Side-chain substitutions in a minibinder against a zinc-ribbon domain-containing protein

The surface covered on the target, a zinc-ribbon domain-containing protein from Eubacteriales, consisted mainly of a strand and the helix that follows it, where nonpolar side chains lay among charged and polar ones. All structures and binding effects described here were predicted by computation, and none was measured.

Target sequence: MDERVRELLDRVRGTALTVSEAAGTTARYAAKCAGQTVDIAKLNMKIFDLKSDINNLLREVGQTVYDTHLGRTADQSALEEKLGQIDQKNRAIDELKDRIAALKHAKECPACGASCGRDDKFCKSCGRPF

Starting binder, 74 residues: SEEEEREYERLLDELAIAFVEFLQNNPGAEEEMRVDSGGRVKFRLFFPDGSERPANSAEEALELFRRIKRAQDQ

The binder's first helix lay against target V38, A41, K42, M45 and K46, while its first strand ran past target T26, R28 and F48. Each mutant was made from the running best, initially this design, and compared with it.

The double substitution L12Y and A58F was predicted to boost binding greatly. In the binder's first helix, Y12 kept leucine's contacts with target K42 and K46, reached M45 and hydrogen-bonded to D49, which lost its bond to binder Y8. In the second helix, F58 met target M45 and D49, where alanine had made no lasting contact. The rings probably buried more surface, although their contributions were not separated. Both were carried forward.

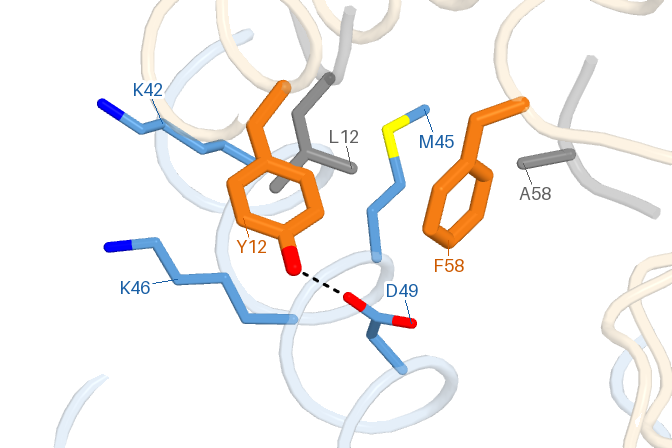
L12Y and A58F beside target K42, M45, K46 and D49, with old side chains gray, new ones orange and target residues blue. Throughout, dashed lines are the polar contacts of just the one model drawn; only those that persist from model to model count as bonds in the text.

E31M with M33F, both in the first strand, scored far below the running best. Their backbone hydrogen bonds to target Y29 and A27 survived. However, M33 had rested against target Y29, N44, M45 and F48, and phenylalanine retained only Y29 and F48. A rigid ring may follow this surface less well than flexible methionine.

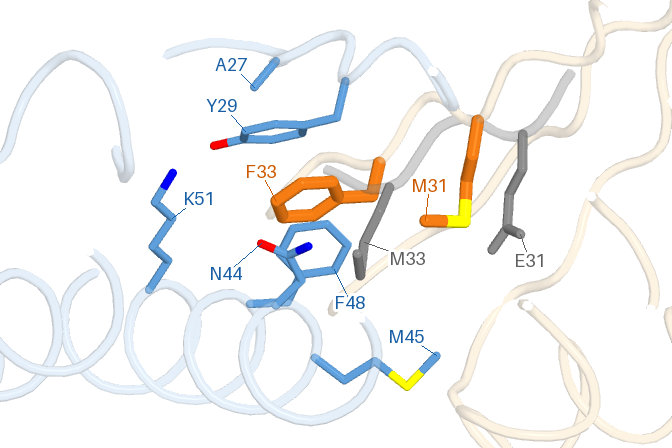
M33F and E31M with target A27, Y29, N44, M45 and F48.

V35H, farther along that strand, was predicted to be deleterious. Histidine preserved valine's backbone bond to target T25 and contact with K51, added contacts with F48 and S52, and hydrogen-bonded to the F48 backbone. Meanwhile, binder M33 lost target N44 and M45, and binder L23 lost target A30, perhaps outweighing the local gains.

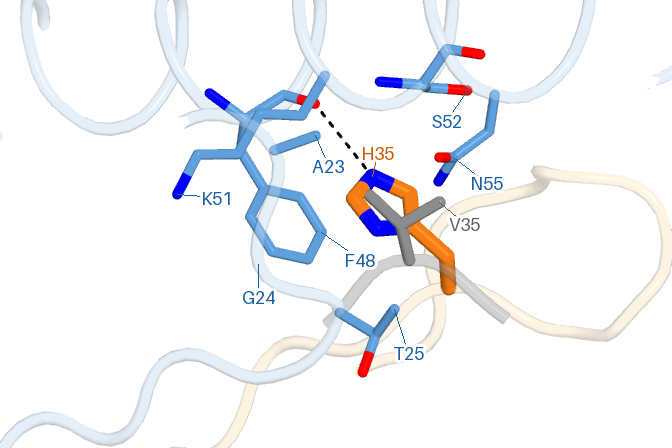
V35H with target T25, F48, K51 and S52.

With M33L, the modelled interaction got weaker. Leucine kept the backbone bond to target A27 and still touched F48, but no longer reached Y29, N44 or M45. Since both side chains are nonpolar, methionine's longer, unbranched shape appeared to matter.

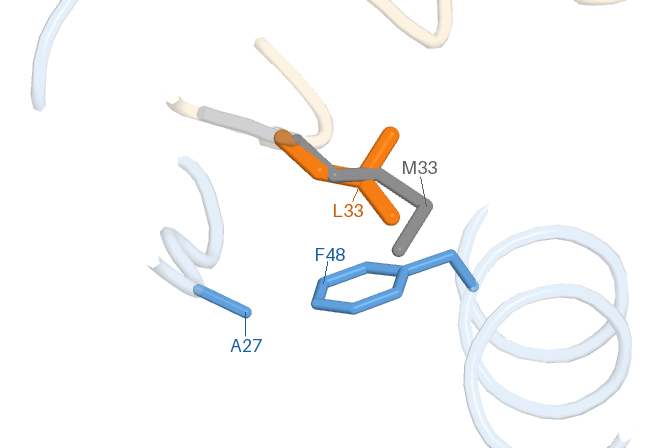
M33L with target A27 and F48, the old binder superimposed on the new pose.

E31I was predicted to be beneficial. Either residue made the same backbone bond to target Y29, so the contacts did not explain the gain. Isoleucine favors strand conformations and may have steadied the binder's pairing edge. This mutant became the running best.

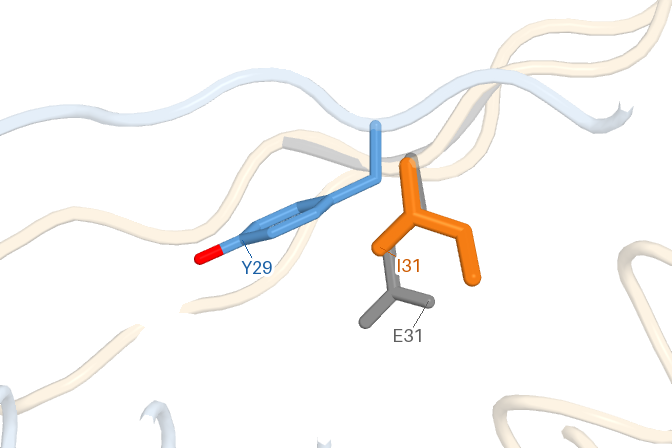
E31I beside target Y29.

E9T, in the first helix, was predicted to diminish binding. Glutamate had formed salt bridges with target K42 and K46, whereas the short, uncharged threonine made no stable contact. These lysines seemed to favor an acidic partner.

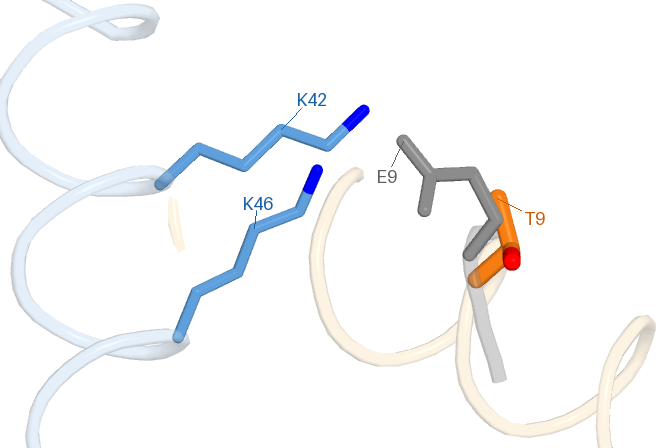
E9T with target K42 and K46.

F19Y with L23W, also in the first helix, was predicted to be highly damaging. Position 19 kept target M45 but exchanged Y29 for A41. L23 had nestled against target Y29, A30 and A31, while tryptophan only grazed C33, A34 and Q36. Binder A16 and M33 also lost target M45, suggesting that the added bulk unseated neighboring residues.

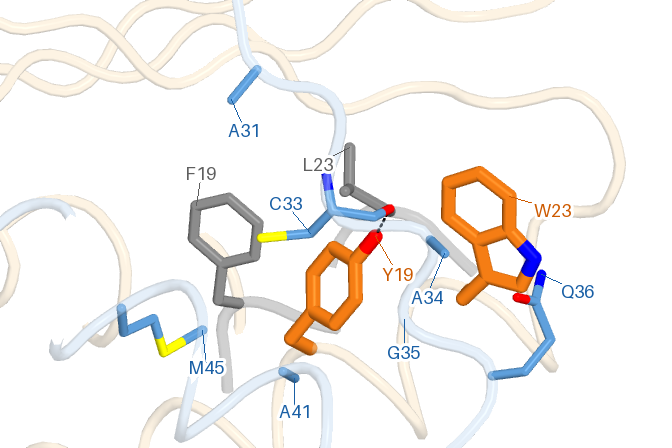
F19Y and L23W with target A31, C33, A34, Q36, A41 and M45.

The mutant carrying F19V and E32W scored below the running best. The smaller valine retained target M45 but lost Y29, and strand position 32 shifted from target T26 to R28. Losing the ring that spanned the target's strand and helix was a plausible cost, though either substitution could have been responsible.

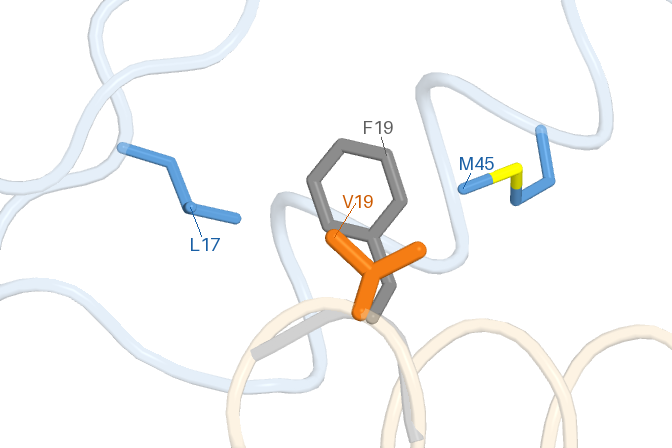
F19V with target L17 and M45, the old binder superimposed on the new pose.

L23K with E30F was predicted to diminish binding sharply. The binder could not be placed reliably, leaving its new contacts unknown. Previously, L23 had covered target Y29, A30 and A31, and E30, in the first strand, had formed a salt bridge with target R28. Adding charge at a nonpolar patch and removing it beside arginine could both have hurt.

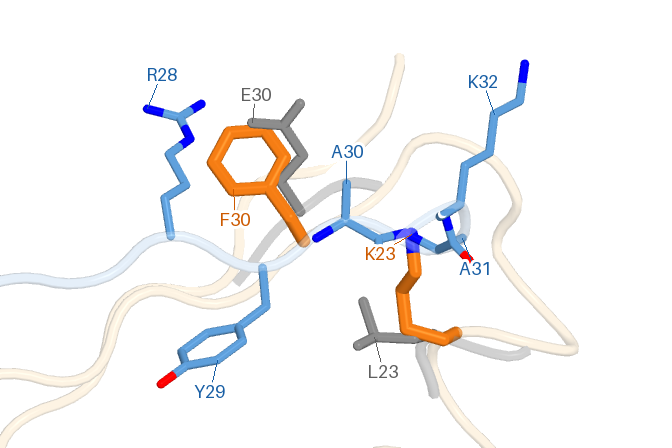
L23K and E30F, overlaid on the earlier pose, with target R28, Y29, A30 and A31.

A16L with S37D scored far below the running best, and no dependable bound arrangement emerged. In the first helix, A16 had sat among target V38, A41, K42 and M45, while loop residue S37 had made a backbone hydrogen bond with target R59. Leucine may have been too large for alanine's space, but it was not tested alone.

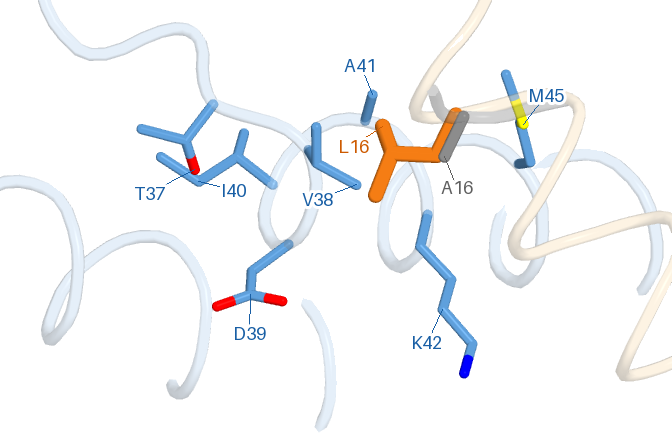
A16L, overlaid on the earlier pose, with target V38, A41, K42 and M45.

M33I with F58P was predicted to be severely deleterious, and the binder's position was uncertain. Both original side chains had touched target M45. Branched isoleucine might lack methionine's reach, while proline removed an aromatic contact and could have distorted the second helix.

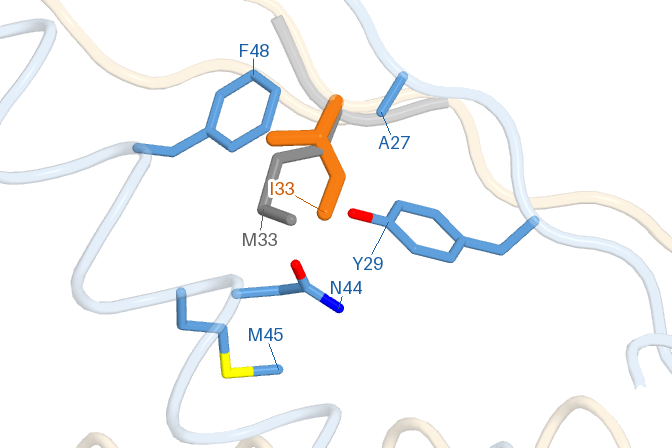
M33I, overlaid on the earlier pose, with target A27, Y29, N44, M45 and F48.

The loop substitutions S37W and G38E were predicted to be neutral. Tryptophan gave up serine's backbone bond with target R59 and merely brushed N55 and R59, while E38 kept glycine's backbone bond with R59. Side chains here seemed to contribute little, and neither substitution was retained.

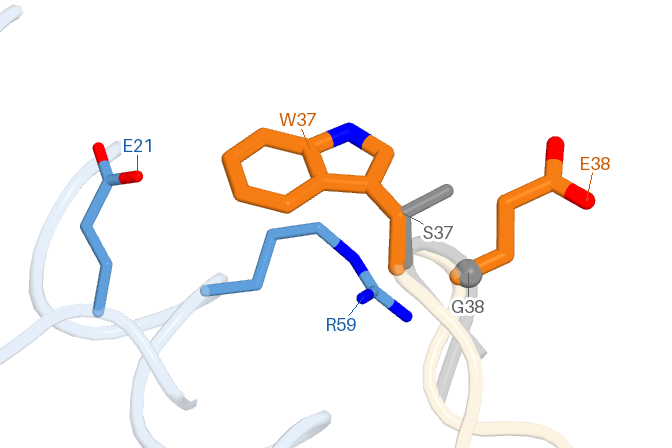
G38E and S37W with target E21 and R59.

With E32N and M33W, the modelled interaction got much weaker. Position 32 lost its contact with target T26. W33 touched target M45 and F48 but lost Y29, N44 and the backbone bond to A27, suggesting that the bulky ring disturbed the strand pairing.

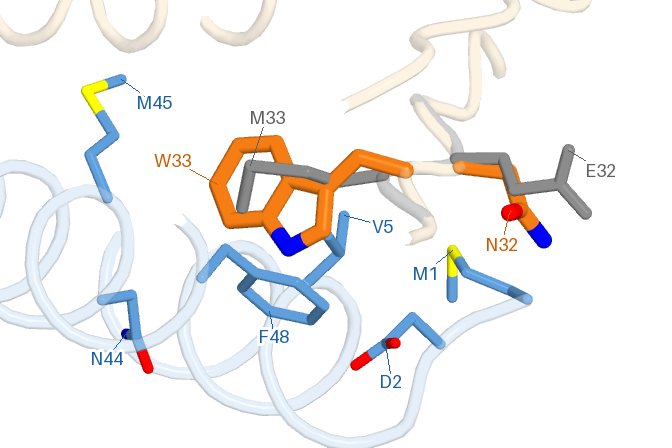
M33W and E32N with target N44, M45 and F48, the old binder superimposed on the new pose.

E9V with L15F, both in the first helix, was predicted to be strongly damaging. Valine forfeited the salt bridges to target K42 and K46, while F15 touched M45 as leucine had. Binder Y12 and D13 also lost target K42. The missing charge probably contributed, as with E9T, and the larger F15 may have added crowding.

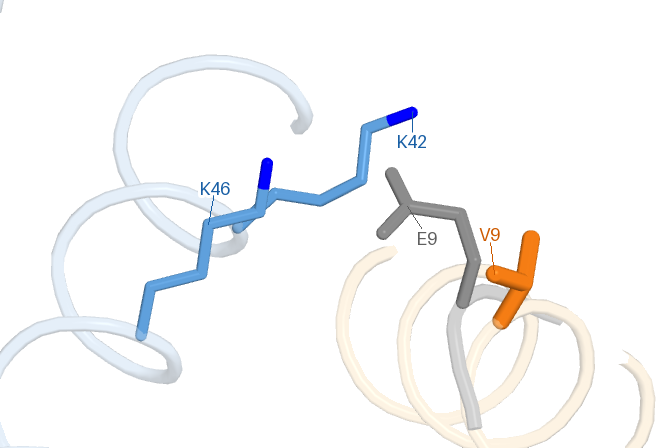
E9V with target K42 and K46.

L15W with F19W scored below the running best. Position 15 still met target M45, but position 19 traded M45 for A41 while keeping Y29. Binder A16 lost target M45 and binder L23 lost target Y29, as though the large rings had nudged the helix aside.

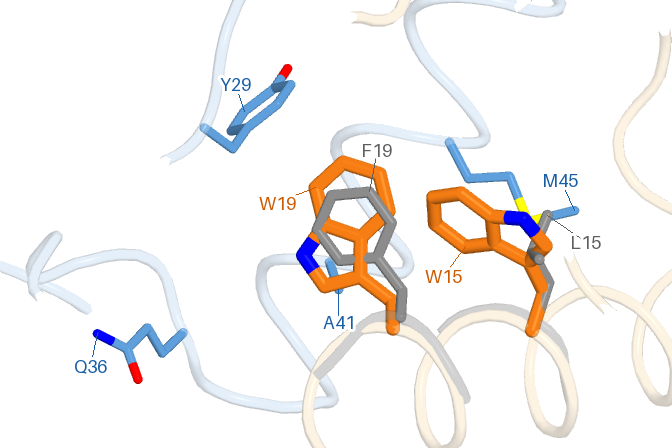
F19W and L15W with target Y29, Q36, A41 and M45.

L23Y was predicted to diminish binding greatly. Tyrosine kept leucine's contacts with target Y29, A30 and A31 and added a hydrogen bond to the Y29 backbone, while binder I17 lost target V38. These modest changes did not explain so large a decline.

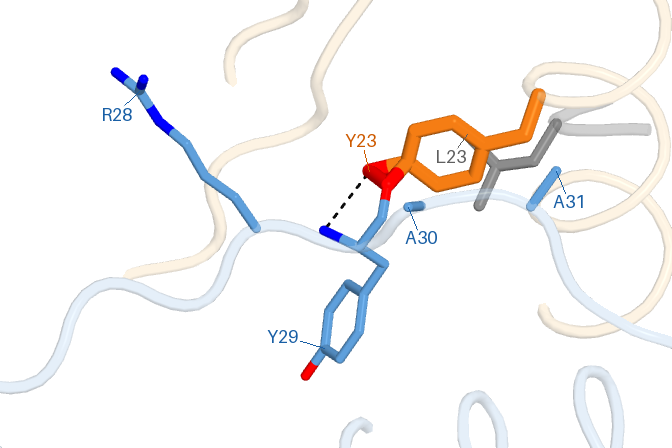
L23Y with target R28, Y29, A30 and A31.

Y12L with E30D was predicted to be advantageous. The restored leucine kept target K42 and K46 but gave up M45 and D49, and binder Y8 regained its hydrogen bond to target D49. The shorter D30 preserved glutamate's salt bridge with target R28 and contact with A30. Either substitution might have supplied the gain, and both entered the running best.

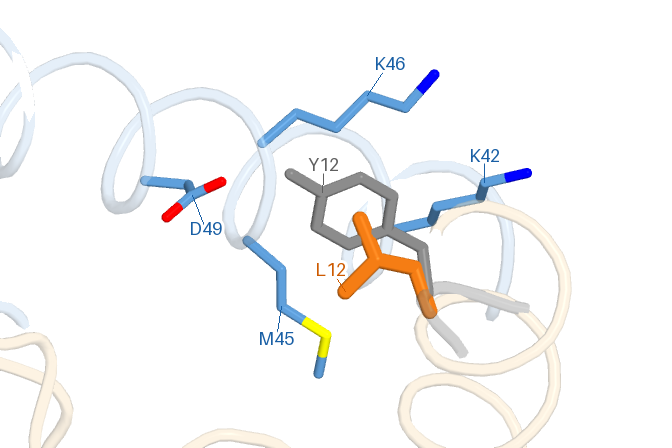
Y12L with target K42, M45, K46 and D49.

L15K with F46Y scored far below that design. K15 still touched target M45, but brought a charge to a nonpolar contact. In the second strand, Y46 lost phenylalanine's contact with target R28. Binder A16 and F19 also lost target V38 and A41, respectively, and the cost could not be assigned to one substitution.

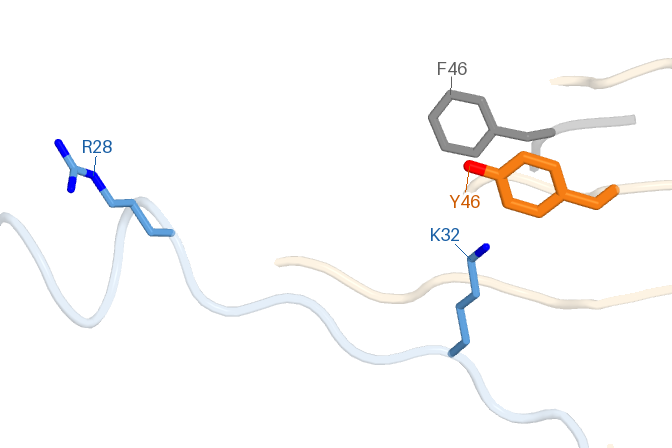
F46Y with target R28 and K32.

The best design overall came from the Y12L and E30D mutant. It differed from the start by E30D, E31I and A58F, scored far above it, and had a confidently predicted interface.

Final sequence: SEEEEREYERLLDELAIAFVEFLQNNPGADIEMRVDSGGRVKFRLFFPDGSERPANSFEEALELFRRIKRAQDQ

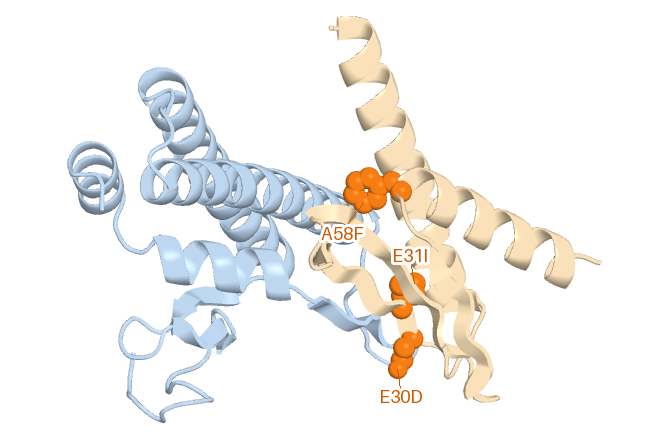
The final complex, with the target pale blue, the binder pale orange and side chains that differ from the start as orange spheres.

The predictions favored a binder that paired its backbone with the target strand and surrounded target M45 with nonpolar side chains: leucine at 15, small alanine at 16, phenylalanines at 19 and 58, and flexible methionine at 33. They favored acidic residues at binder 9, facing target K42 and K46, and at binder 30, facing target R28. Leucine at 12 went with a hydrogen bond from binder Y8 to target D49. Single substitutions directly supported binder E9, L23, I31, M33 and V35, whereas evidence at the other substituted positions came from paired changes.

The predictions disfavored removing the charge at binder 9, placing branched or aromatic side chains at 33, large rings at 23, or histidine at 35. Less certainly, they argued against extra bulk at 15 or 16, replacing F19, lysine at 15 or 23, and proline at 58. Preserving the close nonpolar fit and the salt bridges appeared to matter more than adding size or another hydrogen bond.